A phenylalanine set in a loop, between a glycine and a threonine, is the landmark of this site on a 4'-phosphopantetheinyl transferase domain-containing protein from Brevibacillus. The binder is a 70-residue minibinder with three helices. All structures and binding changes here come from a computational model that assesses predicted interfaces, and none is measured.

The target sequence, which may be one domain of the protein: MESSYDRWTVAITDSQDDSYRVYLSLFPTMGLSQASKEVHYLHPIERRYFDLLKFDRRIQSYLSGRMAAKQAISKCIREKRLESICIDQGIFQHPVVVHPRKGNYQVSITHCHKLAASIAHTDYMPMGIDLESIDERLESILESQMTDSEVLLANTVNFHYSGFLTVVWTVKEALSKVLRTGFTVPLQLFELKRMEEQNGYFVSQFVNFPQYEAISLLFKYEVCSIVYPKQMNLDIEPIKQLLGKAGL

The starting binder, which is the first lead: MRLLGLEERSDSYEEVSNSDPKDVIEQLIRKLEESIKELEEAKGRPNSVQLVIIARIIAIILIINKYAKK

The two are predicted to dock like this:
Amino acid sequence: MESSYDRWTVAITDSQDDSYRVYLSLFPTMGLSQASKEVHYLHPIERRYFDLLKFDRRIQSYLSGRMAAKQAISKCIREKRLESICIDQGIFQHPVVVHPRKGNYQVSITHCHKLAASIAHTDYMPMGIDLESIDERLESILESQMTDSEVLLANTVNFHYSGFLTVVWTVKEALSKVLRTGFTVPLQLFELKRMEEQNGYFVSQFVNFPQYEAISLLFKYEVCSIVYPKQMNLDIEPIKQLLGKAGL
Amino acid sequence: MRLLGLEERSDSYEEVSNSDPKDVIEQLIRKLEESIKELEEAKGRPNSVQLVIIARIIAIILIINKYAKK
């Protein structure tokens, strides 16, 4: 169990100081047949919550999200027994790590149809991740959440419009996870100031939150965005390789 | 189209179907009060810890203000 899950977890900072290490972990969306059989990694508290879930999509996302989060946090706290880690829900409806060695570690969790992803990080390097499918049916809804200046940012990048809208959406959702607002947000308040294309990814800045920065990876059918403190040295290549290995 | 067009936000976020502005503002005020308490408890912690709590407080205030203008 431990060794097979290690292949889906990677350090995404280049610091040699262990206290600064940040881990990204993925877990492919679990099929429902597998889900009925593979719950031994859930903490007893999580198992009781899981048993109350009724909808297939929620069952799959819960299991995959918990696995991704536990794989990432287990590296930070050096815990191989995933069932001893509880990912509980805090007052802002955010994930909270419960474990004797949790220290200052936190997790951010996301999922799409294909997989779940999680970042494990310390509270002095606050981070958020969001992974979404590109869906052309959502264009007018996503546009309604943007300022005029943000719509014009589409002209500064060279990719299709629905992907651009999804990048903006995922960047704002990832920021909302950093801030733990846990509510439906008028996303104009998280207005992007700038978006710049780099080699194989995009970097975004915020009007009202200049201390944070976002990177976005645009795939054929998905976008993954990560928000982090601007001074943090994020290593993009392991992120690209891991998401690519997962089939994005 | 909010229900159909915006996918699940995350495992940590339950979908809120209540659109009553009073309920939203009450929820935000409770979160604001808890964030202020969290900031007081973070005294002496690294600046980056305090700054994220301050940023949360500012975000909540901006959102409350936007709802109050409607």

Q: What does Tyr67→Asn, near the end of the binder's third helix, do?

A: It is predicted to be tolerated, with about the same affinity. The tyrosine only grazes target Thr184, and the asparagine has no lasting contact in a shifted pose, so there is probably little to lose. The starting design remains the current lead.

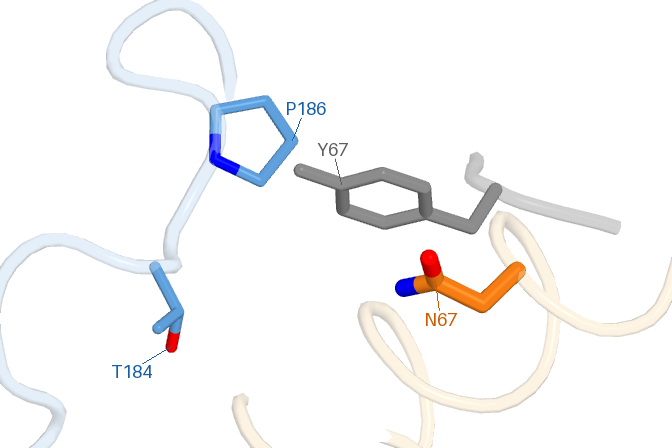
Tyr67→Asn, with the old side chain in gray, the new one in orange, and target Thr184 and Pro186 in blue. Here and below, any dashes link polar atoms that lie close in one sampled model; the discussion ignores those that don't recur across predictions.

Q: How does Ala55→Ile fare in the same helix?

A: Predicted affinity is far lower. The alanine rests against target Phe209, whereas the mutant cannot be placed on the target with confidence. A branched side chain may need more room than this close approach allows. Ala55 stays.

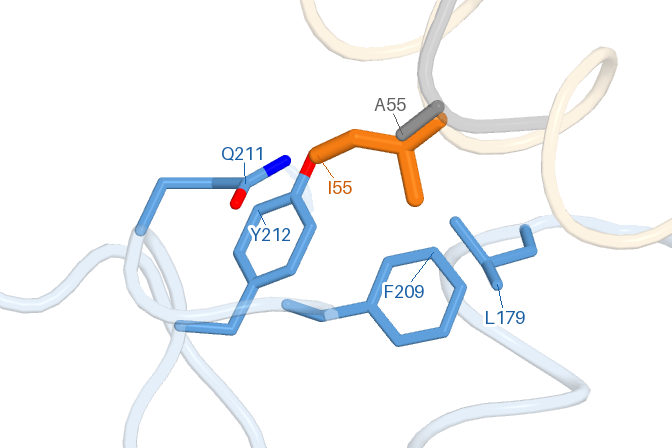
Ala55→Ile, laid onto the earlier pose, with target Leu179, Phe209, Gln211 and Tyr212.

Q: And Ile63→Leu, farther along helix 3?

A: This substitution is predicted to be severely damaging. Ile63 lies against target Val185 and Pro186, and with leucine no reliable binding arrangement emerges. The two residues are isomers, which points to shape as the likely cause. The current lead is unchanged.

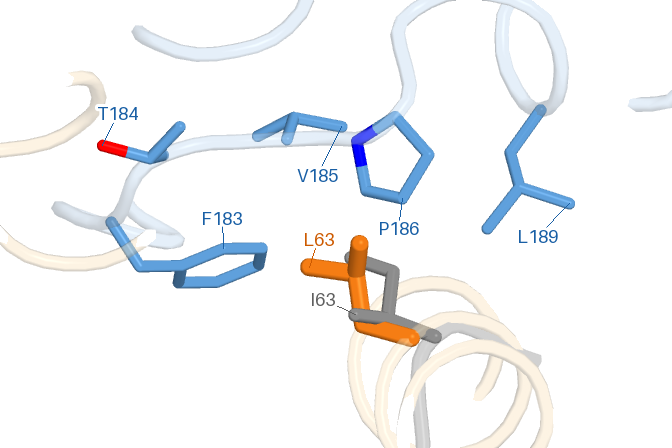
Ile63→Leu on the earlier pose, beside target Val185, Pro186 and Leu189.

Q: What follows from Ser48→Tyr, early in helix 3?

A: Much lower predicted affinity, and the mutant is dropped. The serine sits against target Tyr124 and hydrogen-bonds to its backbone. Tyrosine also has a hydroxyl, but at the far end of a ring, where it probably cannot make that bond. The model gives no dependable pose in which to check this.

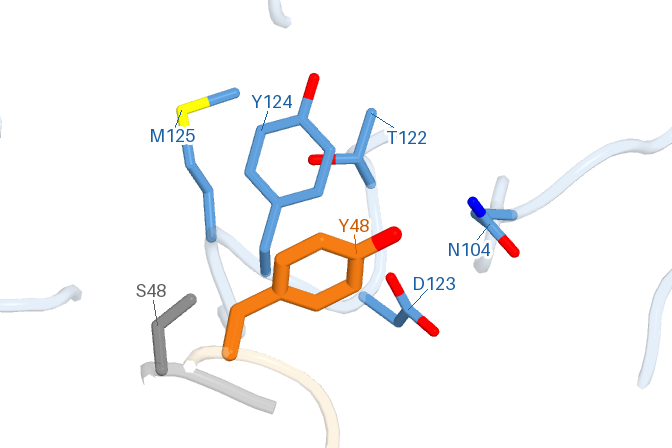
Ser48→Tyr, overlaid on the earlier pose, with target Asn104, Asp123 and Tyr124.

Q: What about Asp11→Glu/Glu38→Lys/Leu51→Val, one substitution in each helix?

A: Together they are predicted to be highly damaging. Binder Asp11 forms salt bridges with target Arg58 and Arg66, and its backbone hydrogen-bonds to that Arg58. Glu38 and Leu51 merely brush target Phe92 and Tyr212, respectively. The mutant's placement is uncertain. A longer acid might fit the arginines poorly, but no single substitution can be blamed, and none is kept.

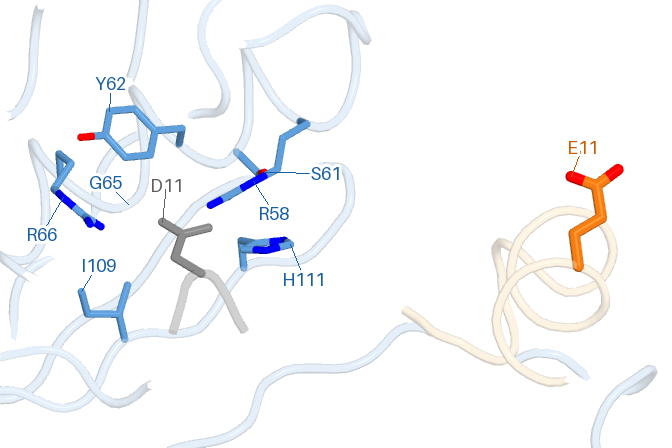
Asp11→Glu on the earlier pose, among target Arg58, Tyr62, Arg66 and His111.

Q: How does Ala55→Met compare with the current lead?

A: Its predicted affinity is far lower, and no convincing pose replaces the one in which alanine meets target Phe209. Methionine is flexible and unbranched, yet it fares like isoleucine. Size is therefore the likelier problem, and alanine is retained.

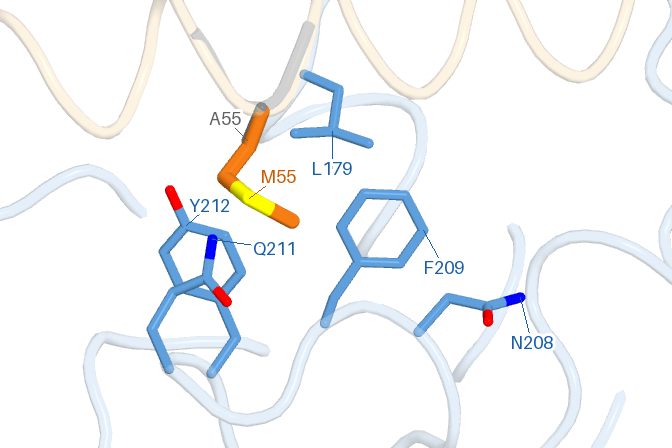
Ala55→Met, laid onto the earlier pose, near target Leu179, Asn208 and Phe209.

Q: What is the effect of Glu8→Leu/Ser12→Asn/Arg45→Asn, in helix 1 and the loop before helix 3?

A: Predicted affinity falls steeply. In the current lead, Glu8 leans on target His111, Ser12 skims target Gln89 and Gln93, and Arg45 forms a salt bridge with target Asp123. Asparagine cannot supply that charge pairing, which may contribute, but the mutant has no trustworthy pose and the effects cannot be separated. It is set aside.

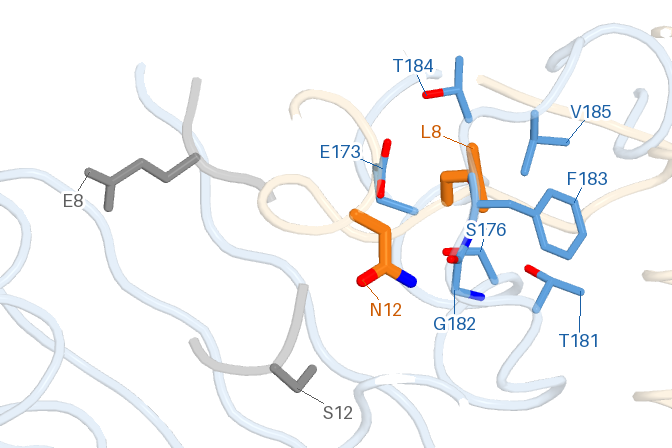
Glu8→Leu/Ser12→Asn on the earlier pose, with target Glu173, Gly182, Phe183 and Thr184.

Q: Where does Glu8→Gln/Glu38→Arg/Arg56→Trp, spread over the three helices, rank?

A: Far below the current lead in predicted affinity. Of the replaced residues, Arg56 is the most engaged: it presses on target Phe92, Leu179 and Arg180 and hydrogen-bonds to the Leu179 backbone. Glu8 meets target His111, and Glu38 hardly reaches Phe92. Losing the arginine is a plausible cause, though it is not isolated here and the mutant's binding geometry is unresolved. Nothing carries forward.

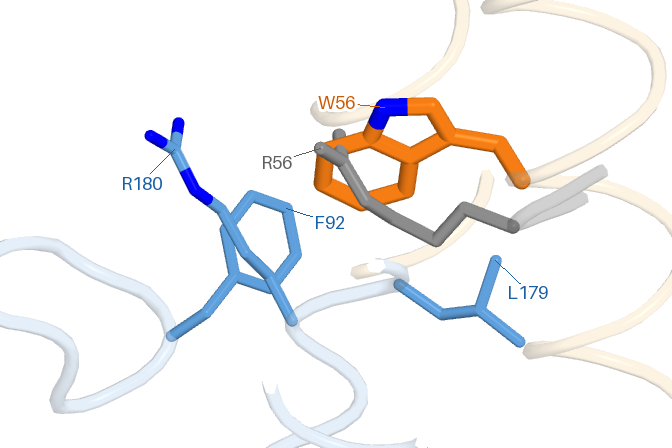
Arg56→Trp, overlaid on the earlier pose, with target Phe92, Leu179 and Arg180.

Q: What happens with Ser48→Val?

A: It is predicted to be strongly damaging, and the model cannot settle on a complex. Valine is much smaller than tyrosine, but has no hydroxyl to offer the backbone of target Tyr124. Both mutants suggest that this position needs a small side chain that hydrogen-bonds at short range. Serine stays.

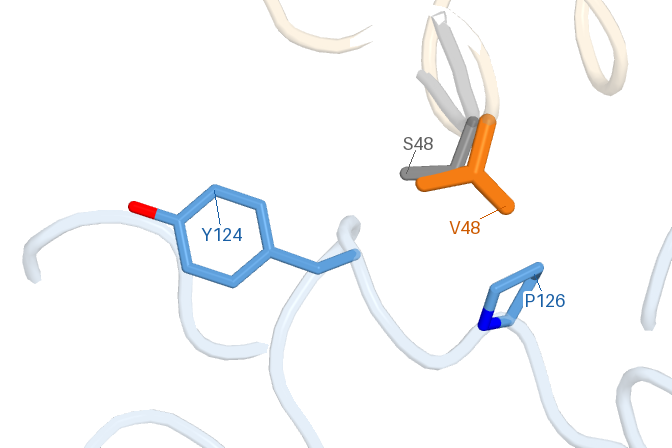
Ser48→Val beside target Tyr124 and Pro126.

Q: What does Arg56→Val do on its own?

A: Predicted affinity is much lower, with no credible pose. Valine removes a like charge from beside target Arg180, but its side chain cannot hydrogen-bond to the backbone of target Leu179 and has less reach toward Phe92. Those interactions apparently outweigh any repulsion, and the arginine is kept.

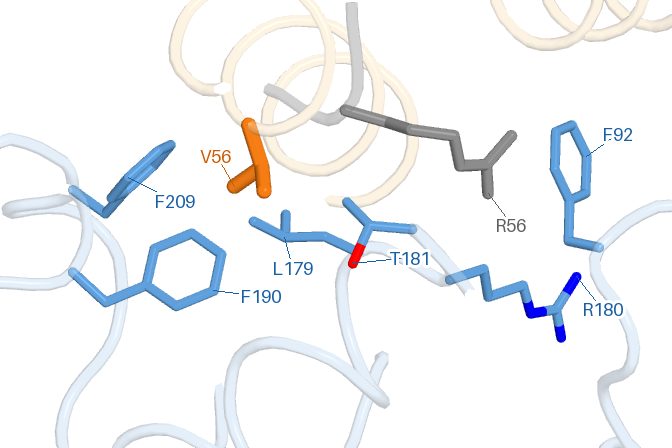
Arg56→Val on the earlier pose, facing target Phe92, Leu179 and Arg180.

Q: How does Lys66→Tyr, late in helix 3, turn out?

A: Predicted affinity is higher, and this mutant becomes the current lead. Both side chains lie against target Pro186, but a flat aromatic ring may complement proline better than a flexible lysine does. The pose also shifts: binder Tyr67 gains a hydrogen bond to the backbone of target Thr184, and binder Glu7 replaces Glu8 against target His111. Some of the benefit may come from these adjustments.

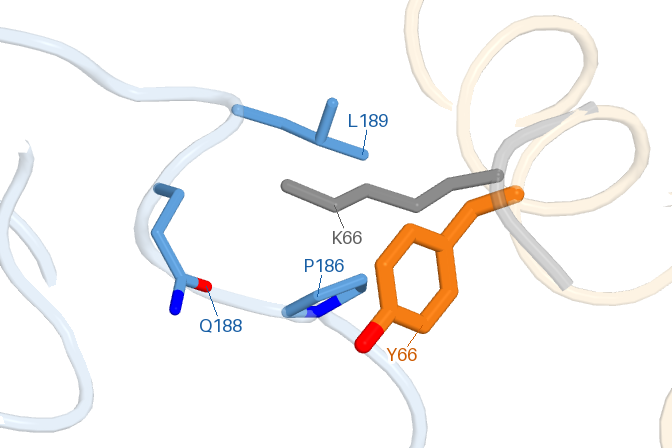
Lys66→Tyr with target Pro186, Gln188 and Leu189.

Q: With Tyr66 in the binder, what comes of Arg56→Ile?

A: A large loss of predicted affinity, so the current lead stands. The arginine's contacts with target Phe92, Leu179 and Arg180 give way to an ill-defined complex. As with valine, a branched hydrocarbon seems a poor replacement for a long side chain that can hydrogen-bond to the target backbone.

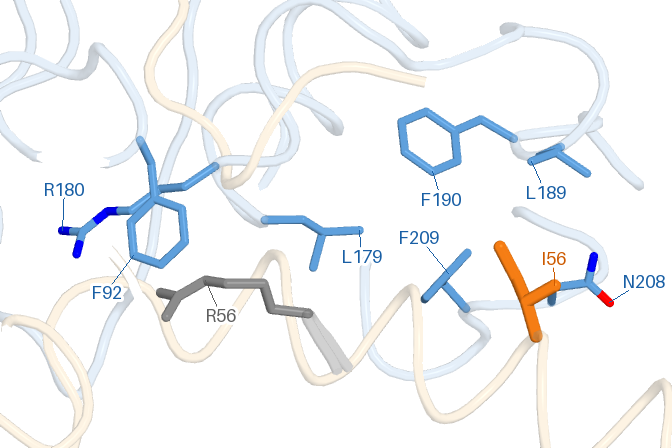
Arg56→Ile, laid onto the earlier pose, with target Phe92, Leu179, Arg180 and Phe190.

Q: What does the charge reversal Arg2→Glu do in the binder's opening loop?

A: Predicted affinity is essentially unchanged. Neither residue holds a steady contact with the target. As the pose moves, binder Glu8 gains a hydrogen bond to target His111, Asp11 a salt bridge with target Arg58, and Tyr13 a contact with target Gly182. Meanwhile binder Glu7, Arg9 and Val16 lose their respective contacts with target His111, Glu173 and Phe183. These changes may cancel out, and the mutant is not adopted.

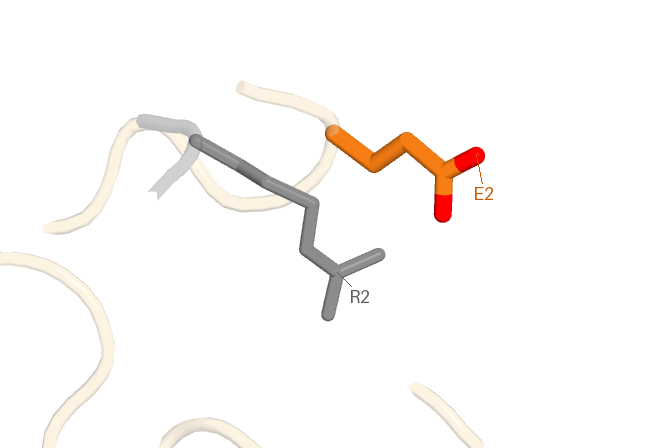
Arg2→Glu, with the old binder laid onto the new pose and no target residue near enough to draw.

Q: How does Arg9→Tyr/Ser12→Trp/Arg45→Trp fare?

A: The combination is predicted to be very damaging. In a shifted pose, Tyr9 meets target Trp169 and Trp12 lies on target Phe183, which the serine only grazed. However, the salt bridges from Arg9 to target Glu173 and from Arg45 to target Asp123 are gone, and Trp45 scarcely reaches the target. Binder Glu7 and Val16 also lose contacts. The added aromatic packing seems not to repay these losses, and the current lead is retained.

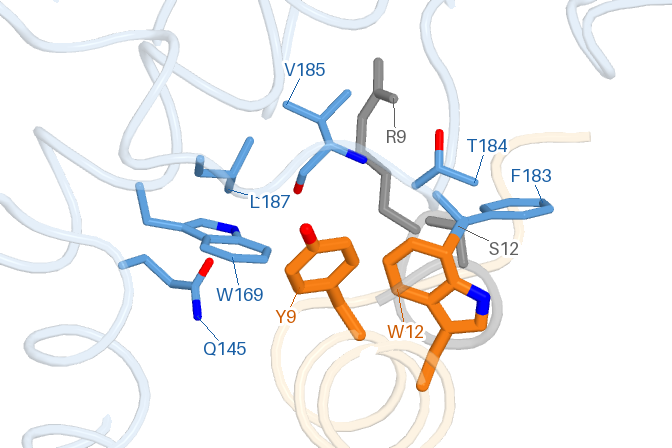
Arg9→Tyr/Ser12→Trp, with the old binder on the new pose, near target Trp169 and Phe183.

Q: What results from Arg2→Glu/Lys31→Met/Ile58→Lys, in the opening loop and helices 2 and 3?

A: This set is predicted to be advantageous, and the mutant becomes the current lead. Met31 keeps the lysine's contact with target Phe92 and adds Thr181. Where Ile58 had no stable partner, binder Lys58 lies along target Asn208 and Phe209 and hydrogen-bonds to the Asn208 backbone. The pose shifts, bringing binder Ala59 onto target Phe190 and Tyr67 onto target Pro186, while Glu7 leaves target His111.

Glu2 still has no steady contact and made little difference alone. Positions 31 and 58 are thus the likelier contributors, although neither is tested separately.

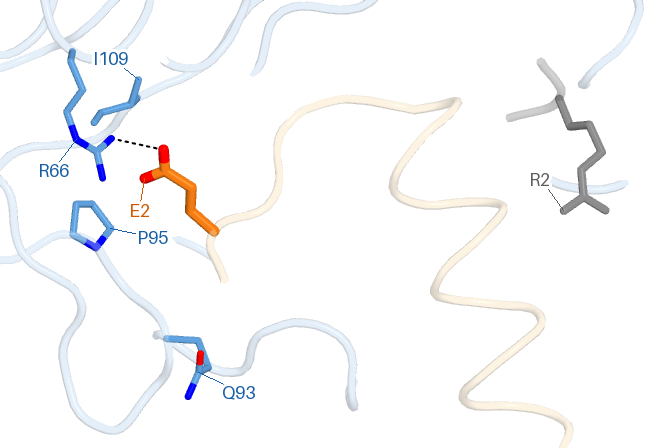
Arg2→Glu, with the old binder on the new pose, and target Arg66, Gln93, Pro95 and Ile109.

Q: And Glu2→Asn/Leu6→Met/Arg9→Val, in the opening loop and helix 1?

A: These are predicted to be tolerated, without a gain, so the current lead stays. The pose moves and Asn2 brushes target Trp169, Glu173 and Phe183, while position 6 has no firm contact before or after. Val9 gives up the arginine's salt bridge with target Glu173 and its hydrogen bond to the backbone of target Gly182. The contacts do not explain why that costs so little.

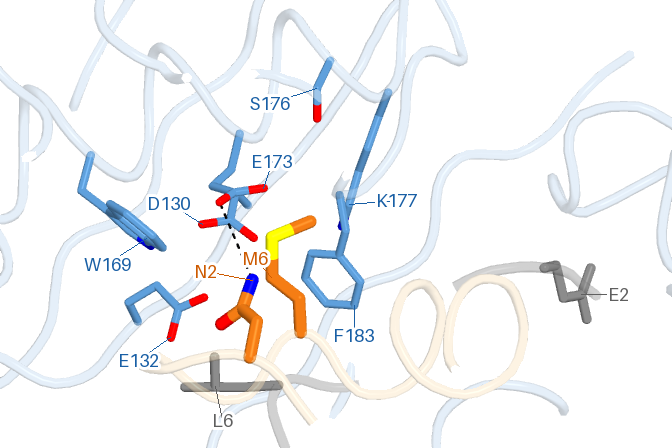
Glu2→Asn/Leu6→Met, with the old binder on the new pose, near target Glu132, Trp169, Glu173 and Phe183.

Q: What does Ile63→Ala do in helix 3?

A: Predicted affinity is higher, and the substitution is carried forward. Isoleucine touches target Thr181, Val185, Pro186 and Leu189, of which alanine keeps only Val185. Yet the binder shifts and its N-terminus engages: Met1 meets target Gly182, the Glu2 backbone hydrogen-bonds to target His111, and Leu3 rests on target Ser61. A smaller side chain may let the whole binder seat differently. Leucine, tried in the starting design, offered no such reduction in bulk.

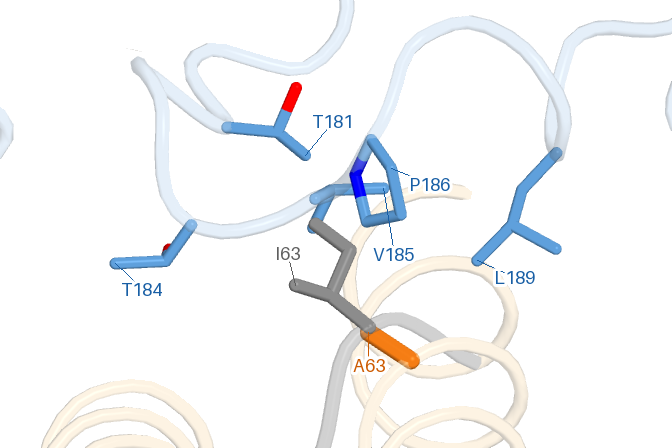
Ile63→Ala with target Thr181, Val185, Pro186 and Leu189.

Q: How does Tyr67→Arg compare with the current lead?

A: Its predicted affinity is lower, so tyrosine stays. Arginine preserves the contact with target Pro186 and adds a hydrogen bond to the backbone of target Thr184, while binder Arg9 gains a contact with target Trp169. In the shifted pose, though, binder Met1 leaves target Gly182 and Phe183, and Glu2 loses its salt bridge with target Arg66. The distant losses appear to outweigh the local gain.

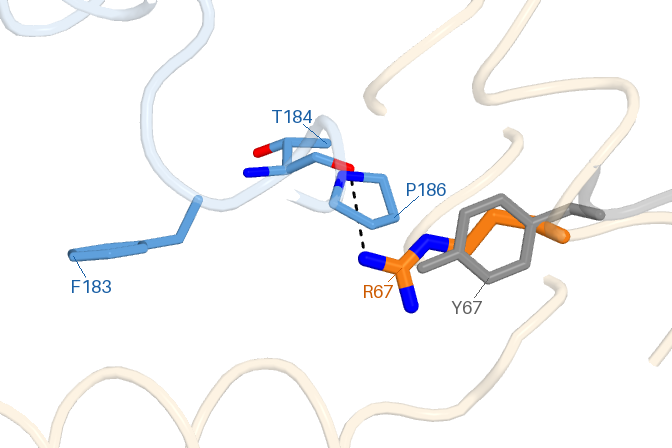
Tyr67→Arg beside target Phe183, Thr184 and Pro186.

The best design overall carries Arg2→Glu/Lys31→Met/Ile58→Lys/Ile63→Ala/Lys66→Tyr. Its predicted affinity is far higher than that of the start, and its interface is modelled with confidence.

Its sequence: MELLGLEERSDSYEEVSNSDPKDVIEQLIRMLEESIKELEEAKGRPNSVQLVIIARIKAIILAINYYAKK

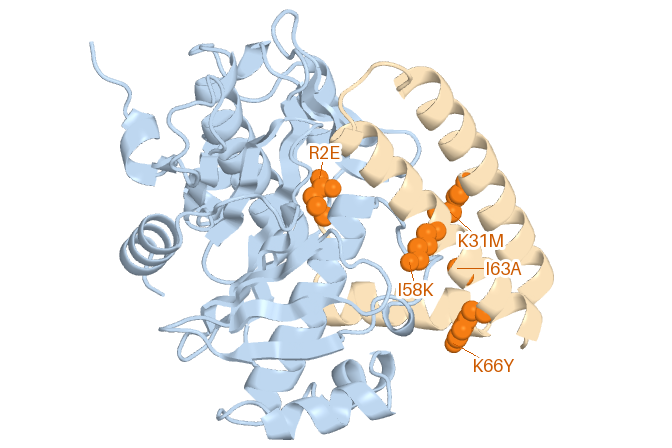
The final complex, with the target in pale blue, the binder in pale orange, and the side chains that differ from the start as orange spheres.

The predictions favor a binder whose third helix carries the interface with closely fitted side chains. They prefer serine at position 48, hydrogen-bonded to the backbone of target Tyr124, and arginine at 56, reaching the backbone of target Leu179. Alanine suits 55 and 63, against target Phe209 and Val185, and tyrosine suits 66, against target Pro186. Methionine at 31, on target Phe92 and Thr181, and lysine at 58, at target Asn208, are favored as part of a set with glutamate at 2.

Around this core, the best model keeps binder Arg45 paired with target Asp123, and the opening loop and helix 1 gather around target Phe183, the landmark phenylalanine. That end of the binder shifts readily and tolerates some substitutions. The predictions argue against extra bulk at binder position 48 or 55, branched hydrophobic residues at 56, leucine at 63, arginine at 67, and aromatic residues placed together at 9, 12 and 45.